The target is the YubB ferredoxin-like domain-containing protein from Bacteroidales.

Target sequence: MANICINRFYCSTDNEANYEKILYGLGDRFDLYDLDGRDNWMRGEFDSKWCYPEEAIAAMMKTLEKDPTLHIEIVSCEPGMQYLEAHIYDNGMWNSF

Starting binder: LSEEYVNAVKKAMEGFRDFLANGDEKGFEDLIKKLKSETSDENIKTVLDLFSELPKKVAKILN

Structure prediction before any mutation:
Amino acid sequence: MANICINRFYCSTDNEANYEKILYGLGDRFDLYDLDGRDNWMRGEFDSKWCYPEEAIAAMMKTLEKDPTLHIEIVSCEPGMQYLEAHIYDNGMWNSF
Amino acid sequence: LSEEYVNAVKKAMEGFRDFLANGDEKGFEDLIKKLKSETSDENIKTVLDLFSELPKKVAKILN
């Protein structure tokens, strides 16, 4: 039985190209649900196997333009393992908790 | 990230780990509400909102 990690995310950016790249980049890699967004922000959820999908997120990030307005928040939880992480992209840097 | 932001995230994560251990959903909801009331920073409110619905999502997975 596969362990499922819930990832809840919020993203804001004033860069329209990056907004689309993040939305479609996440949607190409994951099944997004509870998706909502308007103006310069989006939020939603997706499942991953076992943990925060660091490689897939990093691959998406490499497609983006340089963007000082980009802010991403991801909270990842696998409850069967009591696994919890938060990953915050802000000011050009990831901060992990 | 500001010190206030980092502290809010740490408190929310600690509270959610407590919820995972003891099942006190109401206690976690009260914590998030309190943390949101203590700030005027919209970025802190957005990250706290990511935590606020997690107990429901966890319940769906565990059931």
């Amino acid at each position: 039985m596969a362990n499922i990690c819930i990832n809840r995310f919020y993203c804001s950016t004033d860069n329209e190209a990056n907004y689309e790249k993040i939305l479609y980049g996440l949607g190409d890699r994951f099944d997004l649900y509870d998706l909502d967004g308007r103006d310069n922000w989006m939020r939603g959820e997706f499942d991953s196997k076992w943990c925060y999908p660091e490689e897939a997120i990093a691959a998406m990030m490499k497609t983006l333009e340089k963007d000082p307005t980009l802010h991403i928040e991801i909270v990842s939880c696998e409850p069967g393992m009591q696994y919890l992480e938060a990953h915050i992209y802000d000011n050009g840097m990831w901060n992990s908790f | 990230l500001s010190e206030e932001y980092v502290n809010a995230v740490k408190k929310a994560m600690e509270g959610f780990r407590d919820f995972l251990a003891n099942g006190d959903e109401k206690g976690f909801e009260d914590l998030i509400k309190k943390l949101k009331s203590e700030t005027s920073d919209e970025n802190i409110k957005t990250v706290l909102d990511l935590f606020s619905e997690l107990p429901k999502k966890v319940a769906k997975i565990l059931n």

All structures and outcomes here are computed predictions, not measurements.

## Variant 1

Problem: Binder Leu1 touches target Ile88, Asp90, Asn95 and Phe97; binder Thr46 touches target Tyr10 and hydrogen-bonds to Glu73. Is L1Q+T46Q expected to enhance or reduce affinity?

Solution: Expected to reduce it sharply, so the starting binder remains the running best. The glutamines keep only target Asp90 and Tyr10. Polarity at position 1 or extra length at 46 may be responsible.

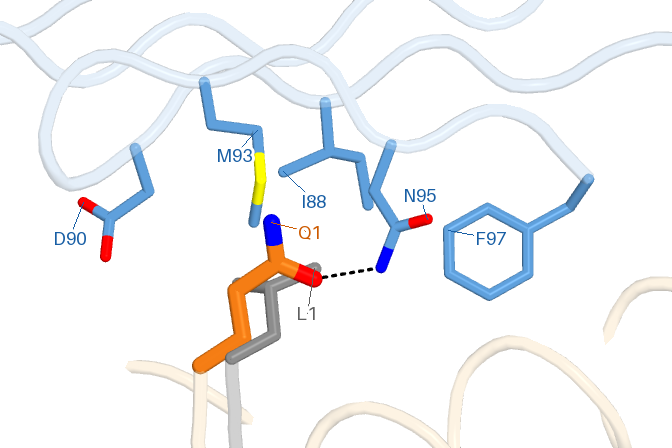
L1Q, with the old side chain gray, the new one orange, and target residues including Ile88, Asp90 and Phe97 blue. These views use one predicted model apiece and draw its polar contacts as dashes; the description keeps to bonds found in a majority of the models.

## Variant 2

Problem: Binder Leu50 nestles among target Arg8, Phe9, Tyr10, Glu73 and Val75. Binder Lys57 salt-bridges target Asp34 and Glu45, and binder Leu62 meets target Pro79. How does L50Y+K57I+L62M affect binding?

Solution: Very unfavourably, as predicted. Met62 keeps its contact, but Tyr50 retains only target Arg8 and Tyr10, and Ile57 cannot form salt bridges. Poorer packing and lost charge pairing could both contribute.

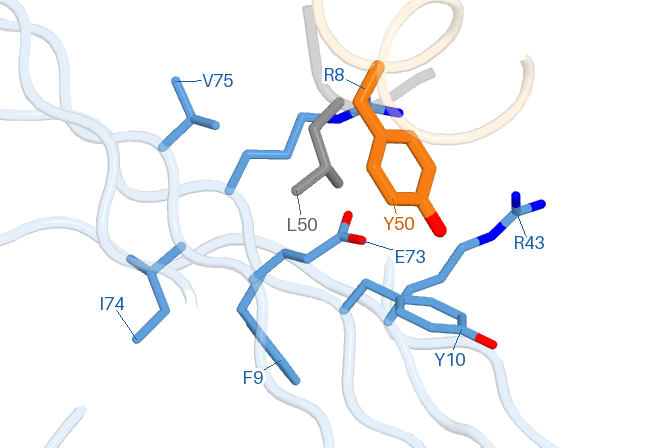
L50Y beside target Arg8, Phe9, Tyr10 and Val75.

## Variant 3

Problem: Binder Thr46 contacts target Tyr10 and Glu73, while binder Lys56 has no lasting target partner. Does T46A+K56I improve on the running best?

Solution: Yes, predicted binding improves, and both mutations carry forward. Ala46 still touches target Tyr10 but loses the hydrogen bond to Glu73, which seems dispensable. Ile56 stays off the target, and binder Tyr5 gains target His71. Neither mutation can be credited alone.

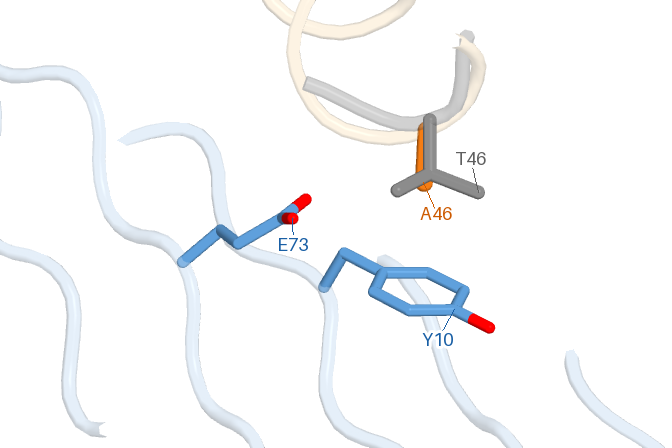
T46A beside target Tyr10 and Glu73.

## Variant 4

Problem: Binder Ala46, Phe51 and Leu62 touch target Tyr10, Val75 and Pro79 respectively, and binder Leu50 sits by target Phe9. Is A46V+L50W+F51Q+L62Y expected to enhance or reduce affinity?

Solution: Expected to reduce it greatly. Trp50 turns from target Tyr10, Glu73 and Val75 toward Arg43 and Gly44. Both it and Gln51 hydrogen-bond to the target's backbone, perhaps a poor exchange for snug hydrophobic packing.

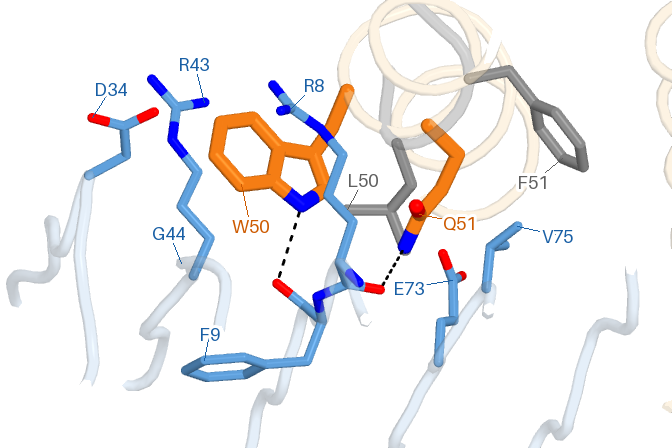
L50W+F51Q near target Arg8, Phe9, Arg43 and Val75.

## Variant 5

Problem: Binder Asn43 and Ala46 touch target His71 and Tyr10 respectively; binder Asn7 lies outside the interface. Characterise the effect of N7K+N43D+A46T.

Solution: Neutral: predicted binding is about the same, and the running best stands. Asp43 only grazes target Glu73, and Thr46 keeps target Tyr10. Contacts gained and lost elsewhere may cancel.

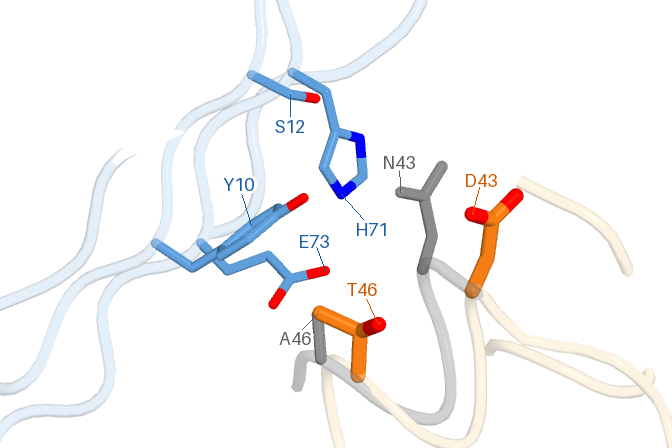
N43D+A46T near target Tyr10, His71 and Glu73.

## Variant 6

Problem: Binder Met13 lies against target Leu84, Glu85, Ala86 and Phe97, while binder Leu50 spans the target strands bearing Phe9 and Val75. Does M13W+L50F improve on the running best?

Solution: No, predicted binding declines steeply. The binder cannot be placed reliably, so its new contacts are unknown. One or both rings may be too bulky for sites that suit aliphatic chains.

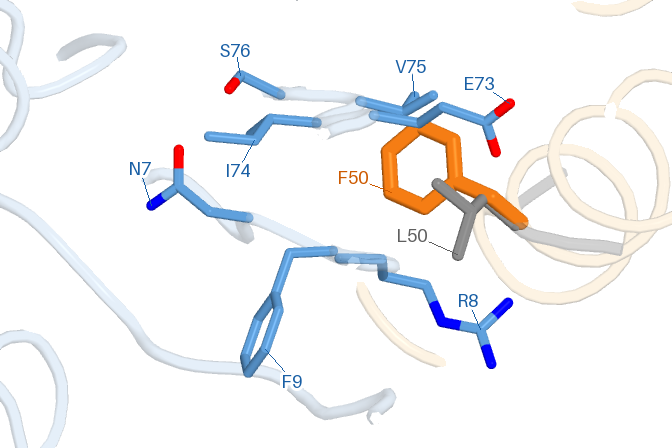
L50F laid onto the earlier pose, near target Arg8, Phe9 and Val75.

## Variant 7

Problem: Binder Arg17 hydrogen-bonds to the backbone of target Leu84, and binder Leu54 touches target Arg8. Is R17P+L54Y expected to enhance or reduce affinity?

Solution: Expected to reduce it severely. Tyr54 adds hydrogen bonds to the backbone of target Ile6 and Val75, but Pro17 loses hold of the target. Proline, lacking a backbone NH, may also distort the binder's first helix.

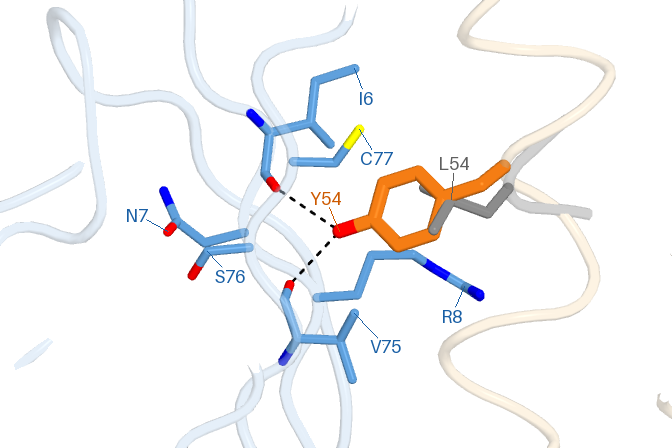
L54Y near target Ile6, Arg8, Val75 and Cys77.

## Variant 8

Problem: Binder Met13 covers the target patch around Ala86. Target Arg8 bonds to the backbone of binder Asp49, touches binder Leu54 and grazes binder Glu53. Characterise the effect of M13F+D49L+E53N+L54F.

Solution: Unfavourable: predicted binding suffers. Phe13 keeps methionine's partners, Leu49 reaches target Arg43, and Phe54 adds target Ile6, Val75 and Cys77. These contacts do not explain the decline, though removing acids near target arginines might.

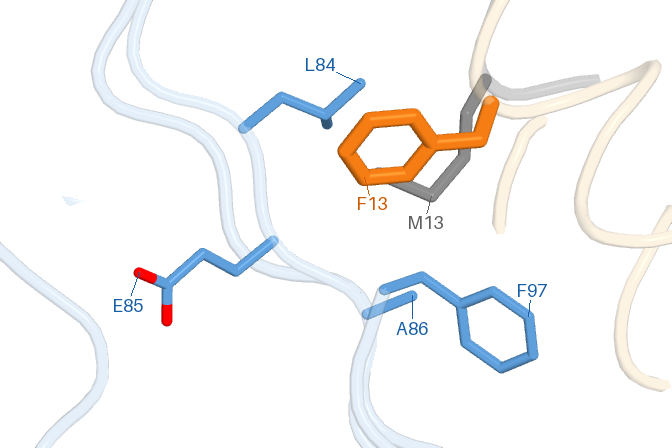
M13F beside target Leu84, Glu85, Ala86 and Phe97.

## Variant 9

Problem: Binder Met13 rests on target Ala86 and its neighbours, and binder Ala46 on target Tyr10. Does M13F+A46I improve on the running best?

Solution: No, predicted binding is far weaker. Ile46 keeps its partner, but Phe13 misses target Ala86, and binder Arg17 loses target Leu84. The rigid ring may unseat the first helix, although bulk at 46 could also matter.

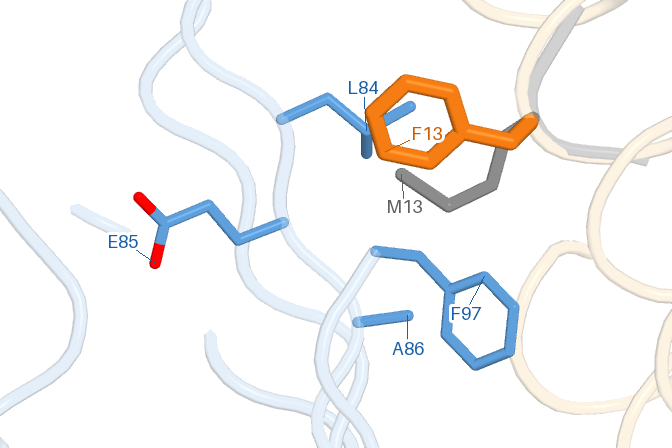
M13F with target Leu84, Glu85, Ala86 and Phe97.

## Variant 10

Problem: Binder Tyr5 touches target His71 and Ile88 and hydrogen-bonds to Glu73; binder Met13 lies by target Leu84 and Phe97. Is Y5I+M13R expected to enhance or reduce affinity?

Solution: Expected to reduce it greatly. The binder shifts, with Ile5 meeting target Phe97 and Arg13 bonding to the backbone of target Leu84 and Phe97. Losing tyrosine's hydrogen bond and putting charge on a largely hydrophobic patch are plausible causes.

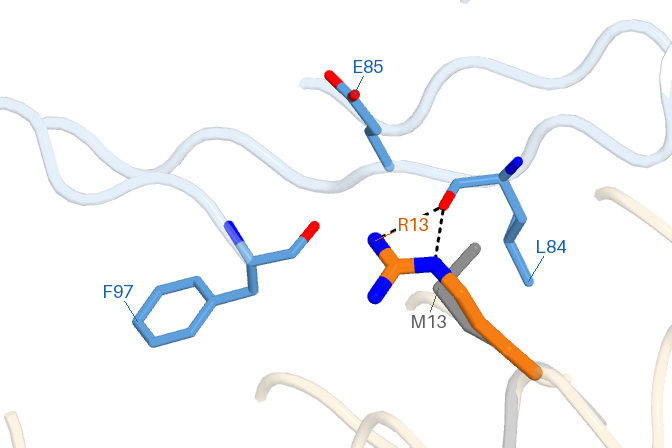
M13R near target Leu84, Glu85 and Phe97, with the old binder laid onto the new pose.

## Variant 11

Problem: Asn7 and Lys11 in the binder's first helix, and Glu29 and Lys34 in its second, make no persistent target contact. Characterise the effect of N7K+K11E+E29K+K34R.

Solution: Favourable: predicted binding improves, and this becomes the running best. The new residues also stay off the target, so contacts offer no explanation. Altered surface charge or helix stability may help.

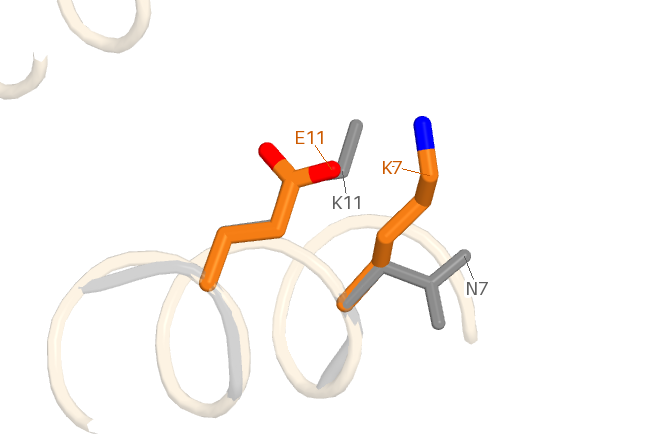
N7K+K11E, with no target residue near enough to draw.

## Variant 12

Problem: Binder Ala46 touches target Tyr10, while binder Lys29 and Ser52 lack regular target partners. Does K29E+A46T+S52L improve on the running best?

Solution: No, predicted binding is on a par, and the mutations are dropped. Leu52 brushes target Arg8, and Thr46 regains the hydrogen bond to target Glu73, again suggesting that this bond adds little.

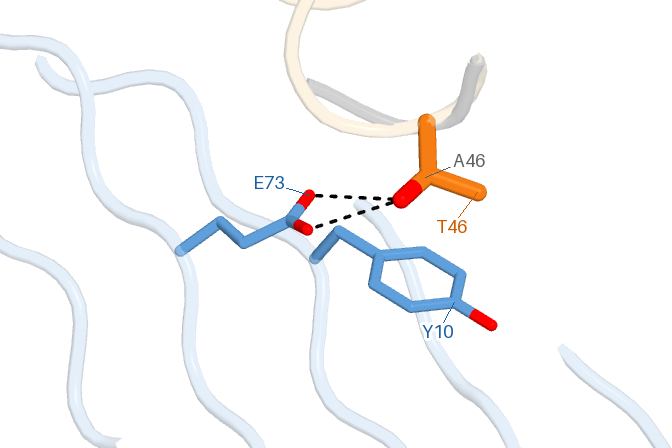
A46T beside target Tyr10 and Glu73.

## Variant 13

Problem: Binder Leu20 touches target Gln82, and binder Leu50 contacts target Arg8, Phe9, Tyr10, Glu73 and Val75. Is L20M+L50A expected to enhance or reduce affinity?

Solution: Expected to reduce it sharply. Met20 keeps its partner, whereas Ala50 reaches only target Val75. A methyl group probably leaves too much of leucine's space empty.

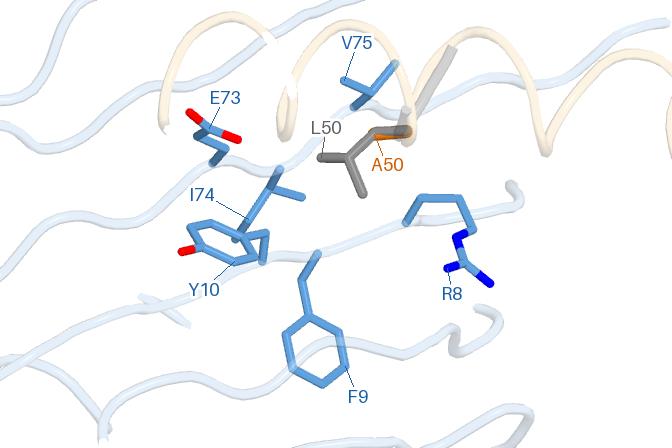
L50A near target Arg8, Phe9, Tyr10 and Val75.

## Variant 14

Problem: Binder Leu1 covers target Ile88, Asp90, Asn95 and Phe97. Binder Asp49 bonds through its backbone to target Arg8, and binder Ile61 touches target Ile6 and Pro79. Characterise the effect of L1V+D49N+I61L.

Solution: Neutral: predicted binding barely changes, and the running best stays. Asn49 preserves the backbone bond, and Leu61 adds target Ile4. Val1 keeps only target Asp90, so extensive packing at this terminus appears optional.

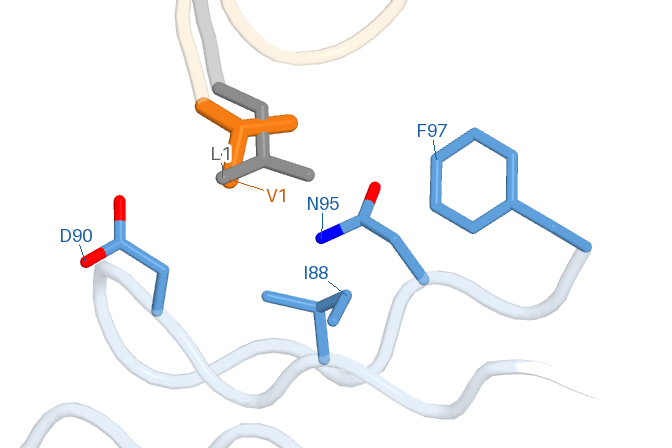
L1V near target Ile88, Asp90, Asn95 and Phe97.

## Variant 15

Problem: Binder Val47 rests against target Glu73 and bonds to it through its backbone; binder Val58 touches target Pro79. Does V47H+V58Y improve on the running best?

Solution: No, predicted binding falls steeply. Yet His47 hydrogen-bonds to target Glu73 and reaches Ile88, while Tyr58 adds target Ile6 and Cys77. The contacts leave the decline unexplained; larger side chains may crowd the interface.

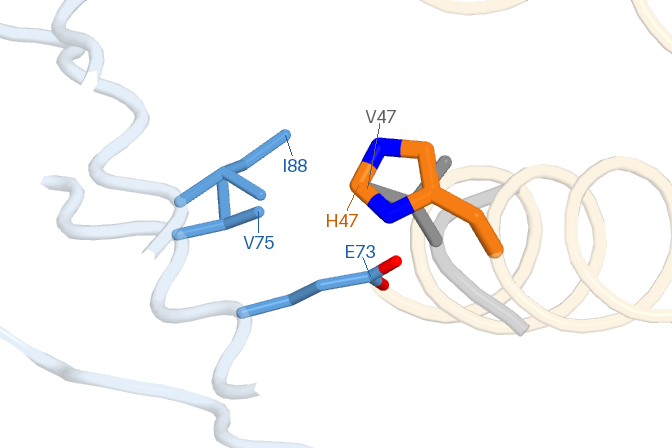
V47H near target Glu73, Val75 and Ile88.

## Variant 16

Problem: Binder Glu14, Asp18 and Pro55 have no sustained contact with the target. Is E14K+D18E+P55F expected to enhance or reduce affinity?

Solution: Expected to enhance it, and the mutations are kept. None engages the target directly, but binder Val9, Leu20 and Leu54 gain target Ile88, Cys77 and Ile6 respectively, while some other contacts lapse. Replacing proline may steady the third helix, though its effect is not isolated.

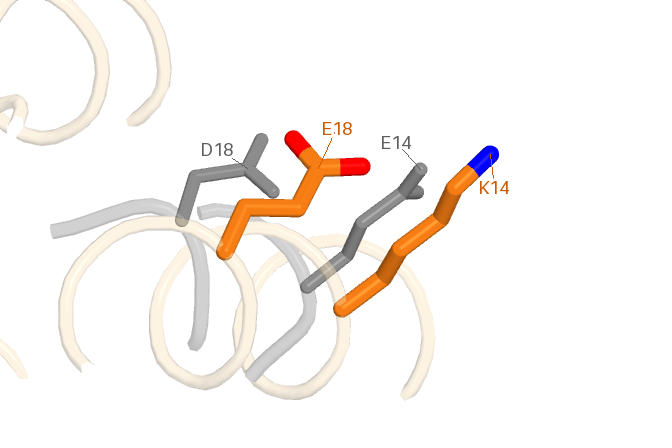
E14K+D18E, with no target residue near enough to draw.

## What the predictions favour

The overall best combines variants 3, 11 and 16 and is predicted to bind far better than the starting binder.

Final binder: LSEEYVKAVKEAMKGFREFLANGDEKGFKDLIKRLKSETSDENIKAVLDLFSELFIKVAKILN

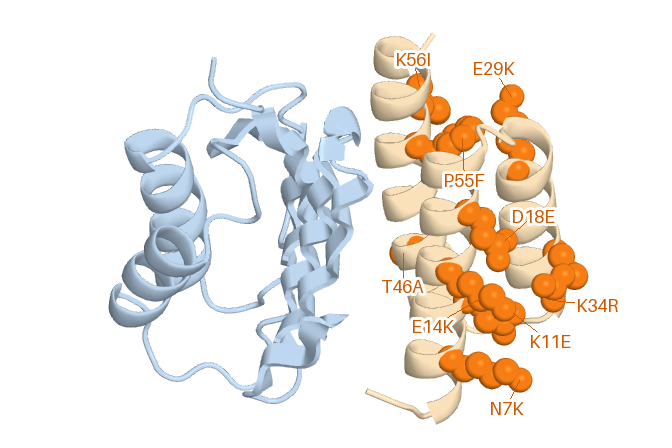
The final complex, with the target pale blue, the binder pale orange and mutated side chains as orange spheres.

The predictions favour two binder helices laid against the target's strands. In the first, they favour keeping flexible, hydrophobic Met13 on target Leu84, Ala86 and Phe97. Binder Tyr5 and Arg17 flank it, donating hydrogen bonds to target Glu73 and the Leu84 backbone.

In the binder's third helix, medium-sized, aliphatic Leu50 appears central: every variant with alanine or an aromatic there fares far worse, although each carries other mutations. Binder Val47, Phe51, Leu54 and Val58 extend the hydrophobic face, and position 46 suits small alanine or threonine. Complementary charges complete the final interface, with binder Glu53 pairing with target Arg8 and Arg43, and binder Lys57 with target Asp34 and Glu45.

The predictions discourage new bulky rings on this face, charge at binder position 13 and proline at 17. Extra contacts alone promise little, and the predicted gains come from variants that preserve the core while mostly changing residues outside the interface.